# Side-chain changes in a nanobody against CheW

The target was the bacterial purine-binding chemotaxis protein CheW: MGEMKVFGIDESTTQSIKEEERVIAFMLNDELIGINIKNVTKITKKLDISPVPKTPEYIIGVMNLRGNIVPVVNLKKMLDLPKSDTIDQEYILIIDTEIGNIGLMIDKVVGAITIENEEILPAPINSIGIDTKYVIGVIITDQEEKEHSKRNLLILLDTDKLFNKKEIQENQE

The starting nanobody, numbered sequentially along its chain, was: QLQLVESGGGLVQAGGSMRLSCAASRNIRMLSLGWHRQAPGKQRELVAKIFIGLTDYADSVKGRFTISRDNTKNTVYLQMNSLKVEDTAVYYCAAYEWYSDREYWGQGTQVTVSS

Co-folded model of the target and the binder:
């Protein structure tokens, strides 16, 4: 939501600046996914990932980023998406979360896009294949972005819900 | 080399809650940590595991149990809610040190859920 100023200031002058967000867009299978750029620390080439036994099954392993051990997760498995066709994964998206830096293994980086908050629609119930509690909303893509996805949607993920200590506690009764 | 000591077990009525603690003798930040349980006459089974802040649960406890950790106290917890009689078991804390390939177990703590 953009910032509104009431007394003596023209809302149209400030509203356009405050109502836009930048999103990193990427692919998981044929789904176009977005994460707010404010949560993205780094995009890095796939490095050596060391497997770590006895961890949650969605953890691929760890990687060393300048002396910091960062867990790398299989985002498809976390979101209950189908196993991929053979796809060369070139990049890891490093995000900042309440539980520290997390690496997301993704299929392909599409790029950064600017969206207006009014473009964000509620996620359709039972039609996007991802639990809507992890979704901020969806954006209808234009014709050019449609070539990257079998749906004409960009699914905007809520990484705070995915990796929030509070969200983990709320999963119990 | 690494000691794990469970506490917090005991007798609880069905539907009740209980929190288990596992104190480690040194830093747990980079350990794979988990809770297992063994009912009389049954095989030991995984209950929950945590690495850093990422968790997973056995289906039988999902939504009722929560694993968590406090790195400043070198302690891992298991919060157990909506307890059922079938949750009765000895609960074991386990840690795996992936960089040395070493596994550690606590002595266990008894949890008994009465009807």
């Amino acid at each position: 939501m953009g910032e509104m100023k009431v007394f003596g200031i023209d809302e149209s002058t400030t509203q356009s600046i405050k109502e836009e967000e930048r999103v990193i867009a990427f692919m998981l299978n044929d789904e176009l996914i977005g994460i707010n750029i404010k949560n993205v620390t780094k995009i890095t080439k796939k490095l050596d990932i060391s497997p770590v036994p006895k961890t949650p099954e969605y953890i691929i392993g760890v990687m060393n980023l300048r002396g910091n051990i960062v867990p790398v997760v299989n985002l498809k498995k976390m979101l209950d998406l189908p196993k991929s066709d053979t796809i060369d994964q070139e990049y890891i998206l490093i995000i900042d979360t309440e539980i520290g830096n997390i690496g997301l293994m993704i299929d392909k980086v599409v790029g950064a896009i600017t969206i207006e908050n009014e473009e964000i629609l509620p996620a359709p119930i039972n039609s996007i294949g991802i639990d809507t509690k992890y979704v901020i909303g969806v954006i209808i893509t234009d014709q050019e972005e449609k070539e990257h996805s079998k749906r004409n949607l960009l699914i905007l993920l809520d990484t705070d819900k995915l990796f929030n200590k509070k969200e983990i506690q709320e999963n119990q009764e | 080399q690494l000691q794990l000591v469970e506490s917090g077990g005991g007798l609880v009525q069905a539907g009740g809650s209980m929190r288990l603690s596992c104190a480690a003798s040194r830093n747990i930040r980079m350990l794979s940590l988990g809770w297992h349980r063994q009912a009389p006459g049954k095989q030991r089974e995984l209950v929950a595991k945590i690495f850093i802040g990422l968790t997973d649960y056995a289906d039988s406890v999902k939504g009722r149990f929560t694993i968590s950790r406090d790195n400043t106290k070198n302690t891992v917890y298991l919060q157990m809610n909506s307890l059922k009689v079938e949750d009765t078991a000895v609960y074991y804390c386990a840690a795996y040190e992936w960089y040395s390939d070493r596994e550690y177990w606590g002595q266990g703590t008894q949890v008994t859920v009465s009807s």

Binding was never measured; every structure and effect described here was computed.

## Methionine in place of Ile52

Ile52, in the binder's CDR2 loop, rested against the target's Pro71. Putting methionine there gave a predicted gain in binding, and this design became the baseline.

Met52 kept the Pro71 contact and also reached the target's Ile69. Methionine is longer and more flexible than isoleucine, which probably let it cover more of this nonpolar strand surface.

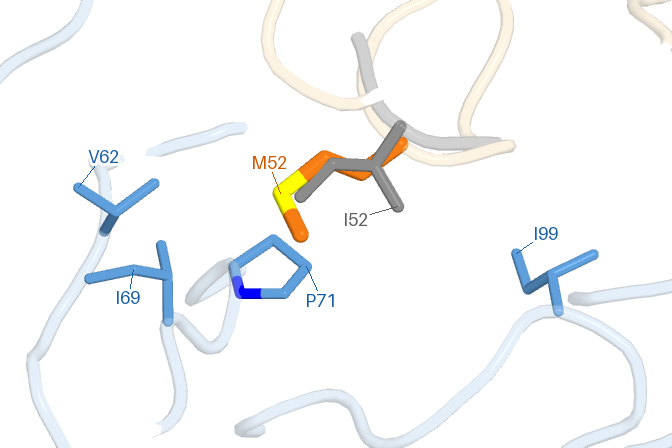
Methionine (orange) in place of the binder's Ile52 (gray), with target residues Val62, Ile69, Pro71 and Ile99 in blue. In every panel, a dashed line is a polar contact in that particular model; the text goes by what most predictions agree on, which may be fewer bonds.

## Phenylalanine in place of Leu54

The binder's Leu54, also in CDR2, sat in a hydrophobic pocket formed by the target's Tyr58, Ile59, Pro71, Ile99 and Phe163. Phenylalanine in its place was predicted to impair binding, so leucine stayed.

The ring touched the same target residues plus Val73, Met78 and Ile102, but the binder shifted its position. The pocket may have been unable to take the extra bulk without disturbing the surrounding fit.

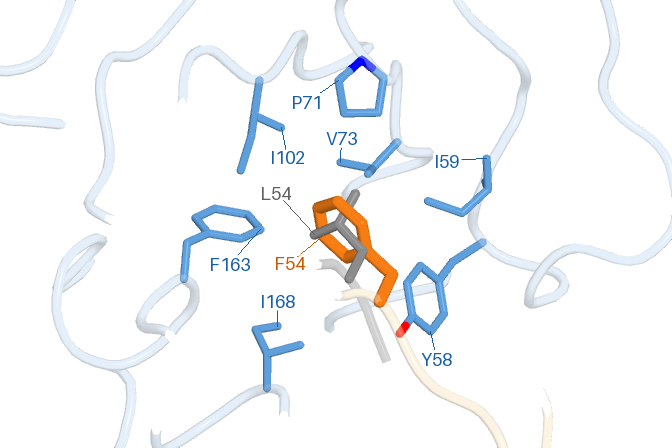
Phenylalanine in place of the binder's Leu54, with target residues including Tyr58, Ile59, Pro71, Val73, Ile102 and Phe163.

## Aspartate in place of Thr55

Thr55 in the binder's CDR2 made a backbone hydrogen bond to the target's Tyr58. With aspartate there, predicted binding was stronger, and the change joined Met52 in the baseline.

The backbone bond survived, and the new carboxylate formed a salt bridge with the target's Lys166. This pairing of opposite charges, unavailable to threonine, was the likely benefit.

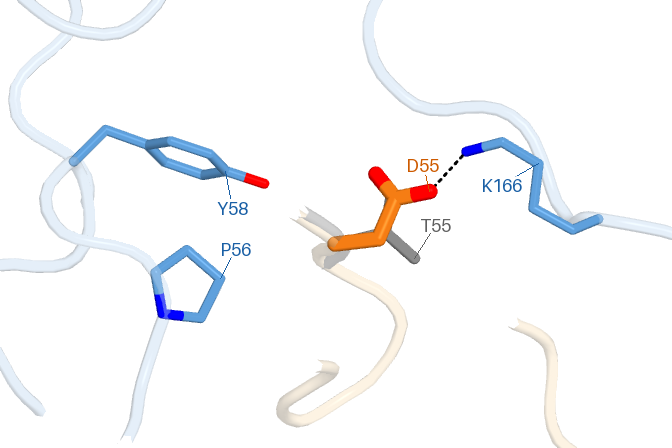
Aspartate in place of the binder's Thr55, with the target's Pro56, Tyr58 and Lys166.

## Proline in place of Trp98

In the binder's CDR3, Trp98 lay against the target's Val52 and Val62. Exchanging it for proline left predicted binding about the same, and the baseline kept tryptophan.

Proline still met the target's Val52 but no longer reached Val62. This suggested that the large indole ring added little, or that proline made up for its loss, perhaps by stiffening the loop.

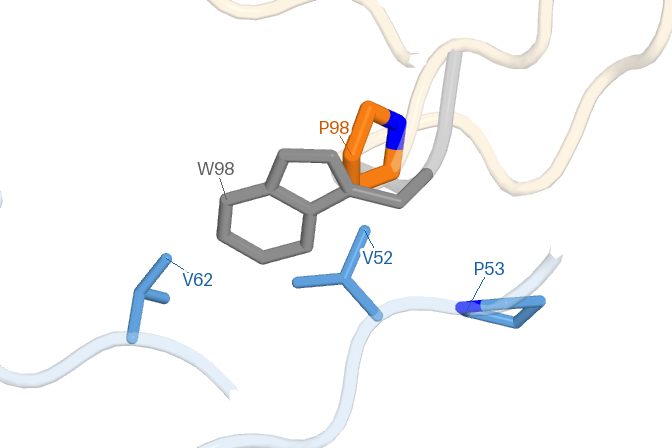
Proline in place of the binder's Trp98, with the target's Val52, Pro53 and Val62.

## Asparagine in place of Leu54

This design put asparagine where the binder's Leu54 nestled among the target's Tyr58, Ile59, Pro71, Ile99 and Phe163. The result was a large predicted loss, and the change was dropped.

The binder could not be placed reliably on CheW, leaving no new contacts to interpret. Asparagine is close to leucine in size, so the likely problem was polarity: burying an amide is costly without hydrogen-bond partners to replace water.

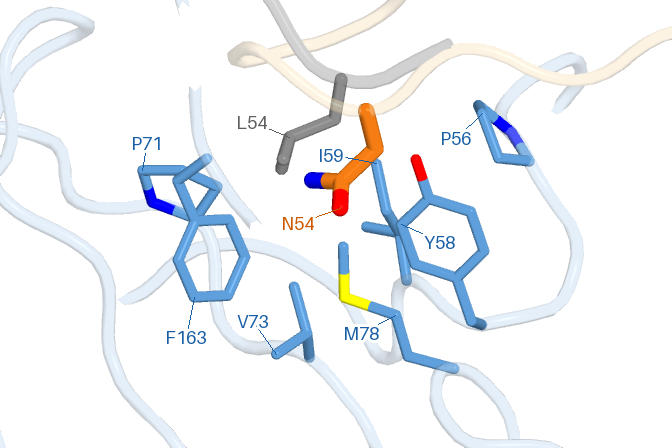
Asparagine in place of the binder's Leu54, overlaid on the baseline pose, with target residues including Tyr58, Ile59, Pro71 and Phe163.

## Glutamate in place of Leu54

Glutamate replaced the binder's Leu54 in the same nonpolar pocket. It was expected to hurt binding severely, and the baseline was unchanged.

Again, no trustworthy arrangement of the complex emerged. A carboxylate holds water even more tightly than an amide does, and these surroundings probably offered little to compensate for stripping that water away.

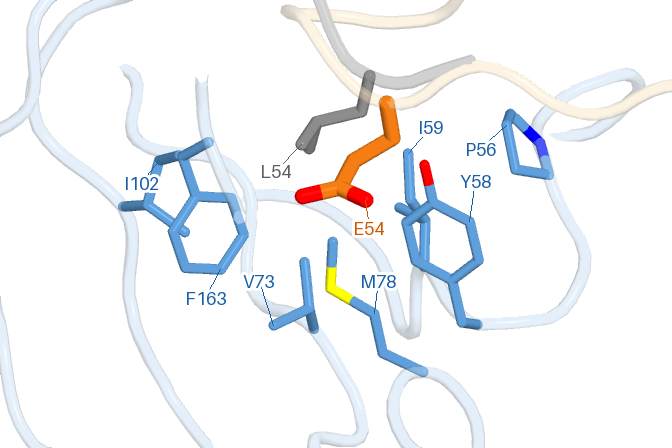
Glutamate in place of the binder's Leu54, overlaid on the baseline pose, with target residues including Tyr58, Ile59, Ile102 and Phe163.

## Asparagine in place of Ser32

Ser32, in the binder's CDR1, hydrogen-bonded to the backbone of the target's Pro53 and touched the adjacent Lys54. Predicted binding was far weaker with asparagine there, so serine was retained.

The binder's placement became too uncertain to read contacts from. Asparagine can also form hydrogen bonds, but its larger side chain may not have fitted so close to the target's backbone.

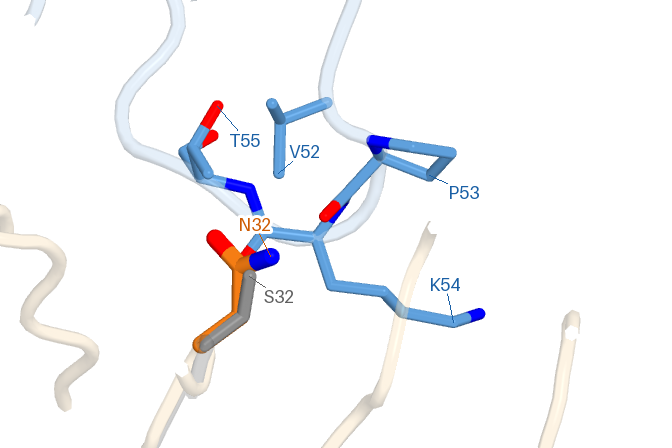
Asparagine in place of the binder's Ser32, overlaid on the baseline pose, with the target's Val52, Pro53, Lys54 and Thr55.

## Methionine in place of Ser32

Methionine was next put in place of the binder's Ser32, which contacted the target's Pro53 and Lys54. This change was predicted to impair binding greatly and was not kept.

No dependable pose was found. Methionine both removes the hydroxyl and adds bulk. Since a polar and a nonpolar replacement fared similarly, limited room was a plausible shared cause.

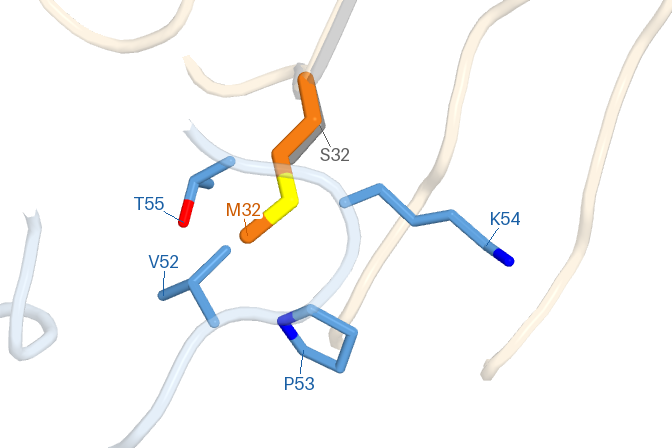
Methionine in place of the binder's Ser32, overlaid on the baseline pose, with the target's Val52, Pro53, Lys54 and Thr55.

## Valine in place of Met52

The binder's Met52 spanned the target's Ile69 and Pro71. Valine in its place brought a predicted loss, and methionine remained.

Val52 touched only Pro71. It was still hydrophobic, but apparently too short to extend to Ile69.

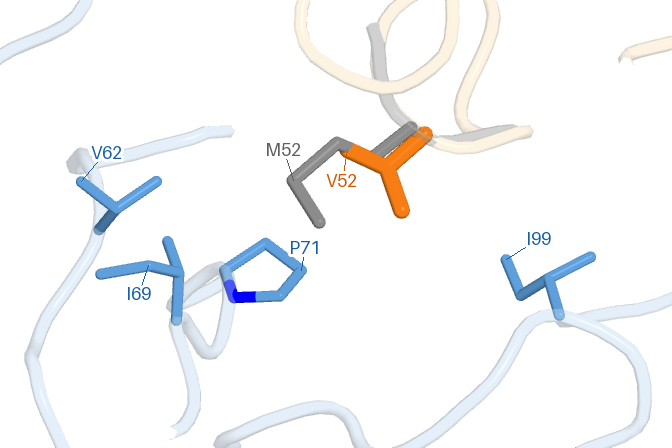
Valine in place of the binder's Met52, with the target's Val62, Ile69, Pro71 and Ile99.

## Valine in place of Lys49

Lys49, in the binder's CDR2, lay along the target's Thr55 and Pro56 and hydrogen-bonded to the backbone of that threonine. Valine there was predicted to improve binding, and it entered the baseline alongside Met52 and Asp55.

Val49 gave up the hydrogen bond but stayed against both target residues. Elsewhere, the binder's Ser32 moved its hydrogen bond from the backbone of the target's Pro53 to that of Lys54, while losing its packing against that lysine. The binder's Asp56 gained contact with the target's Tyr58, and the target's Lys166 now rested against the binder's Asp55 instead of Thr66. A compact nonpolar side chain may have let the surfaces settle together without burying a charge, though no single rearrangement could be credited.

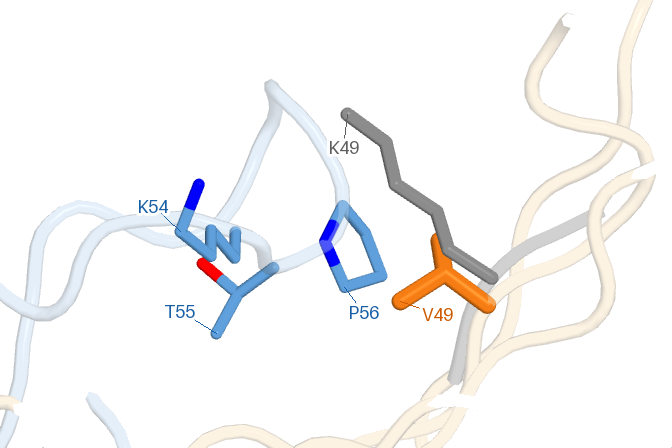
Valine in place of the binder's Lys49, with the target's Lys54, Thr55 and Pro56.

## Alanine in place of Met52

On the new baseline, alanine replaced the binder's Met52, which still covered the target's Ile69 and Pro71. A large predicted loss followed, so the change was discarded.

Ala52 retained only Pro71. The binder's Asp56 and Glu103 also lost their packing against the target's Tyr58 and Lys54, respectively. A lone methyl group probably left the patch poorly covered and loosened the wider interface.

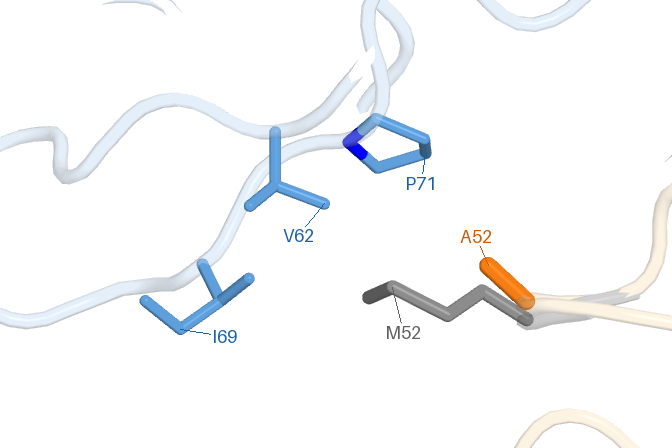
Alanine in place of the binder's Met52, with the target's Val62, Ile69 and Pro71.

## Phenylalanine in place of Leu54, with Val49 present

The binder's Leu54 still contacted the target's Tyr58, Ile59, Pro71, Ile99 and Phe163 when phenylalanine was tried on this baseline. Predicted binding was much weaker, and leucine was kept.

As before, the ring added the target's Val73, Met78 and Ile102. However, the binder's Met52, Asp56 and Glu103 lost their packing against the target's Ile69, Tyr58 and Lys54, respectively. Extra contact inside the pocket seemed to come at the expense of the fit outside it.

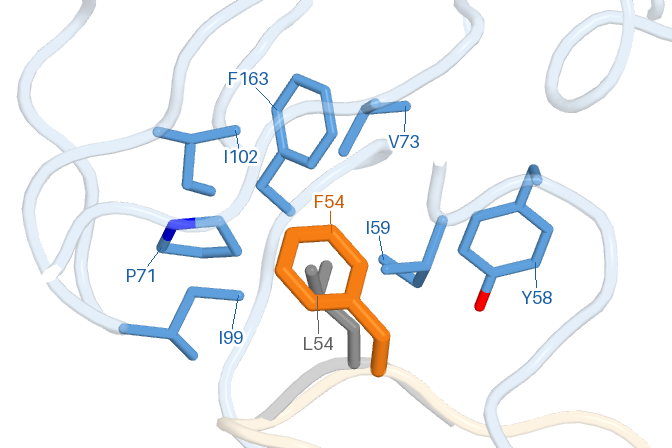
Phenylalanine in place of the binder's Leu54, with the target's Tyr58, Ile59, Pro71, Val73, Ile99, Ile102 and Phe163.

## Isoleucine in place of Met52

This design returned the binder's Met52, lying across the target's Ile69 and Pro71, to the starting isoleucine. The change was expected to hurt binding and was not carried forward.

Isoleucine met Pro71 but missed Ile69, just as valine had. That supported the inference that reach mattered here as well as hydrophobicity.

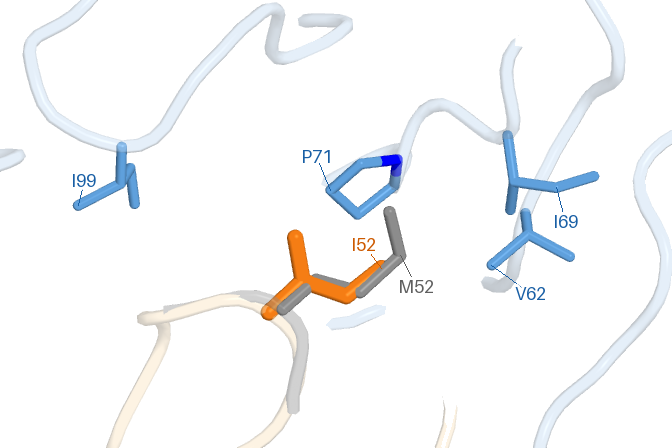
Isoleucine in place of the binder's Met52, with the target's Val62, Ile69, Pro71 and Ile99.

## Alanine in place of Gly53

Gly53, in the binder's CDR2, only grazed the target's Ile99. Alanine in its place was predicted to impair binding, so glycine stayed.

The added methyl group made fuller contact with Ile99, so the contacts did not explain the loss. One possibility was that the loop needed a backbone conformation that glycine adopts more easily.

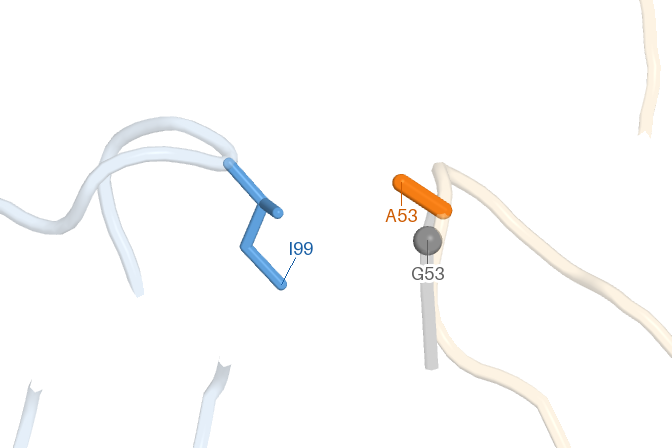
Alanine in place of the binder's Gly53, with the target's Ile99.

## Tyrosine in place of Leu54

Tyrosine took the place of the binder's Leu54 among the target's Tyr58, Ile59, Pro71, Ile99 and Phe163. The predicted loss was large, and the baseline stood.

Tyr54 kept those neighbors and added the target's Ile102, while the binder's Glu103 lost its packing against the target's Lys54. Like phenylalanine, it was probably too bulky, and its hydroxyl may have been an added burden in a nonpolar site.

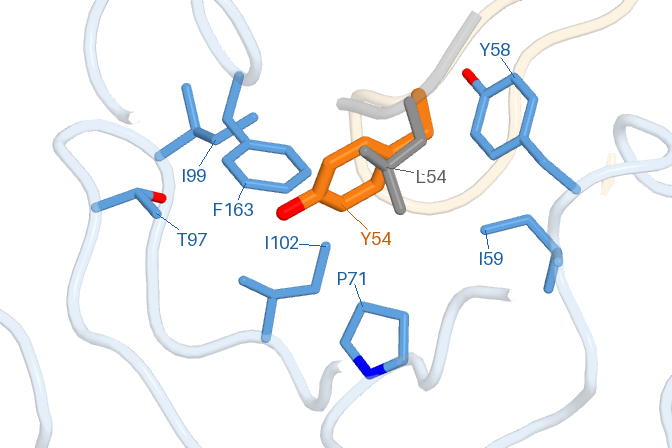
Tyrosine in place of the binder's Leu54, with target residues including Tyr58, Ile59, Pro71, Ile99, Ile102 and Phe163.

## The resulting design and what CheW favored

The best design overall carried valine in place of Lys49, methionine in place of Ile52 and aspartate in place of Thr55. Its predicted binding was far stronger than that of the start, and its interface was modelled with confidence.

Its sequence was: QLQLVESGGGLVQAGGSMRLSCAASRNIRMLSLGWHRQAPGKQRELVAVIFMGLDDYADSVKGRFTISRDNTKNTVYLQMNSLKVEDTAVYYCAAYEWYSDREYWGQGTQVTVSS

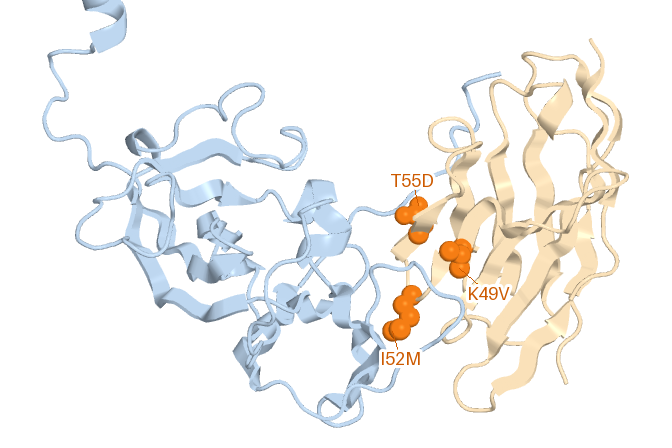
The whole final complex, with CheW in pale blue, the nanobody in pale orange and the side chains that differ from the start as orange spheres.

The predictions favored a binder whose CDR2 fitted closely against CheW's hydrophobic surface. Leucine suited binder position 54, in the pocket around the target's Ile59 and Phe163. Position 52 did best with a long, flexible nonpolar side chain spanning the target's Ile69 and Pro71, and glycine was preferred between the two. Compact valine was favored over lysine at binder position 49, as was an acidic residue at 55, near the target's Lys166. In CDR1, the predictions favored a small serine at position 32, hydrogen-bonded to the target's backbone.

The binder's Met30, Phe51, Asp56, Tyr96 and Glu103 also lined the interface but were never varied, while position 98 tolerated proline. The changes to avoid, according to the predictions, were polar, charged or aromatic side chains at binder position 54, larger ones at 32 or 53, and shorter ones at 52.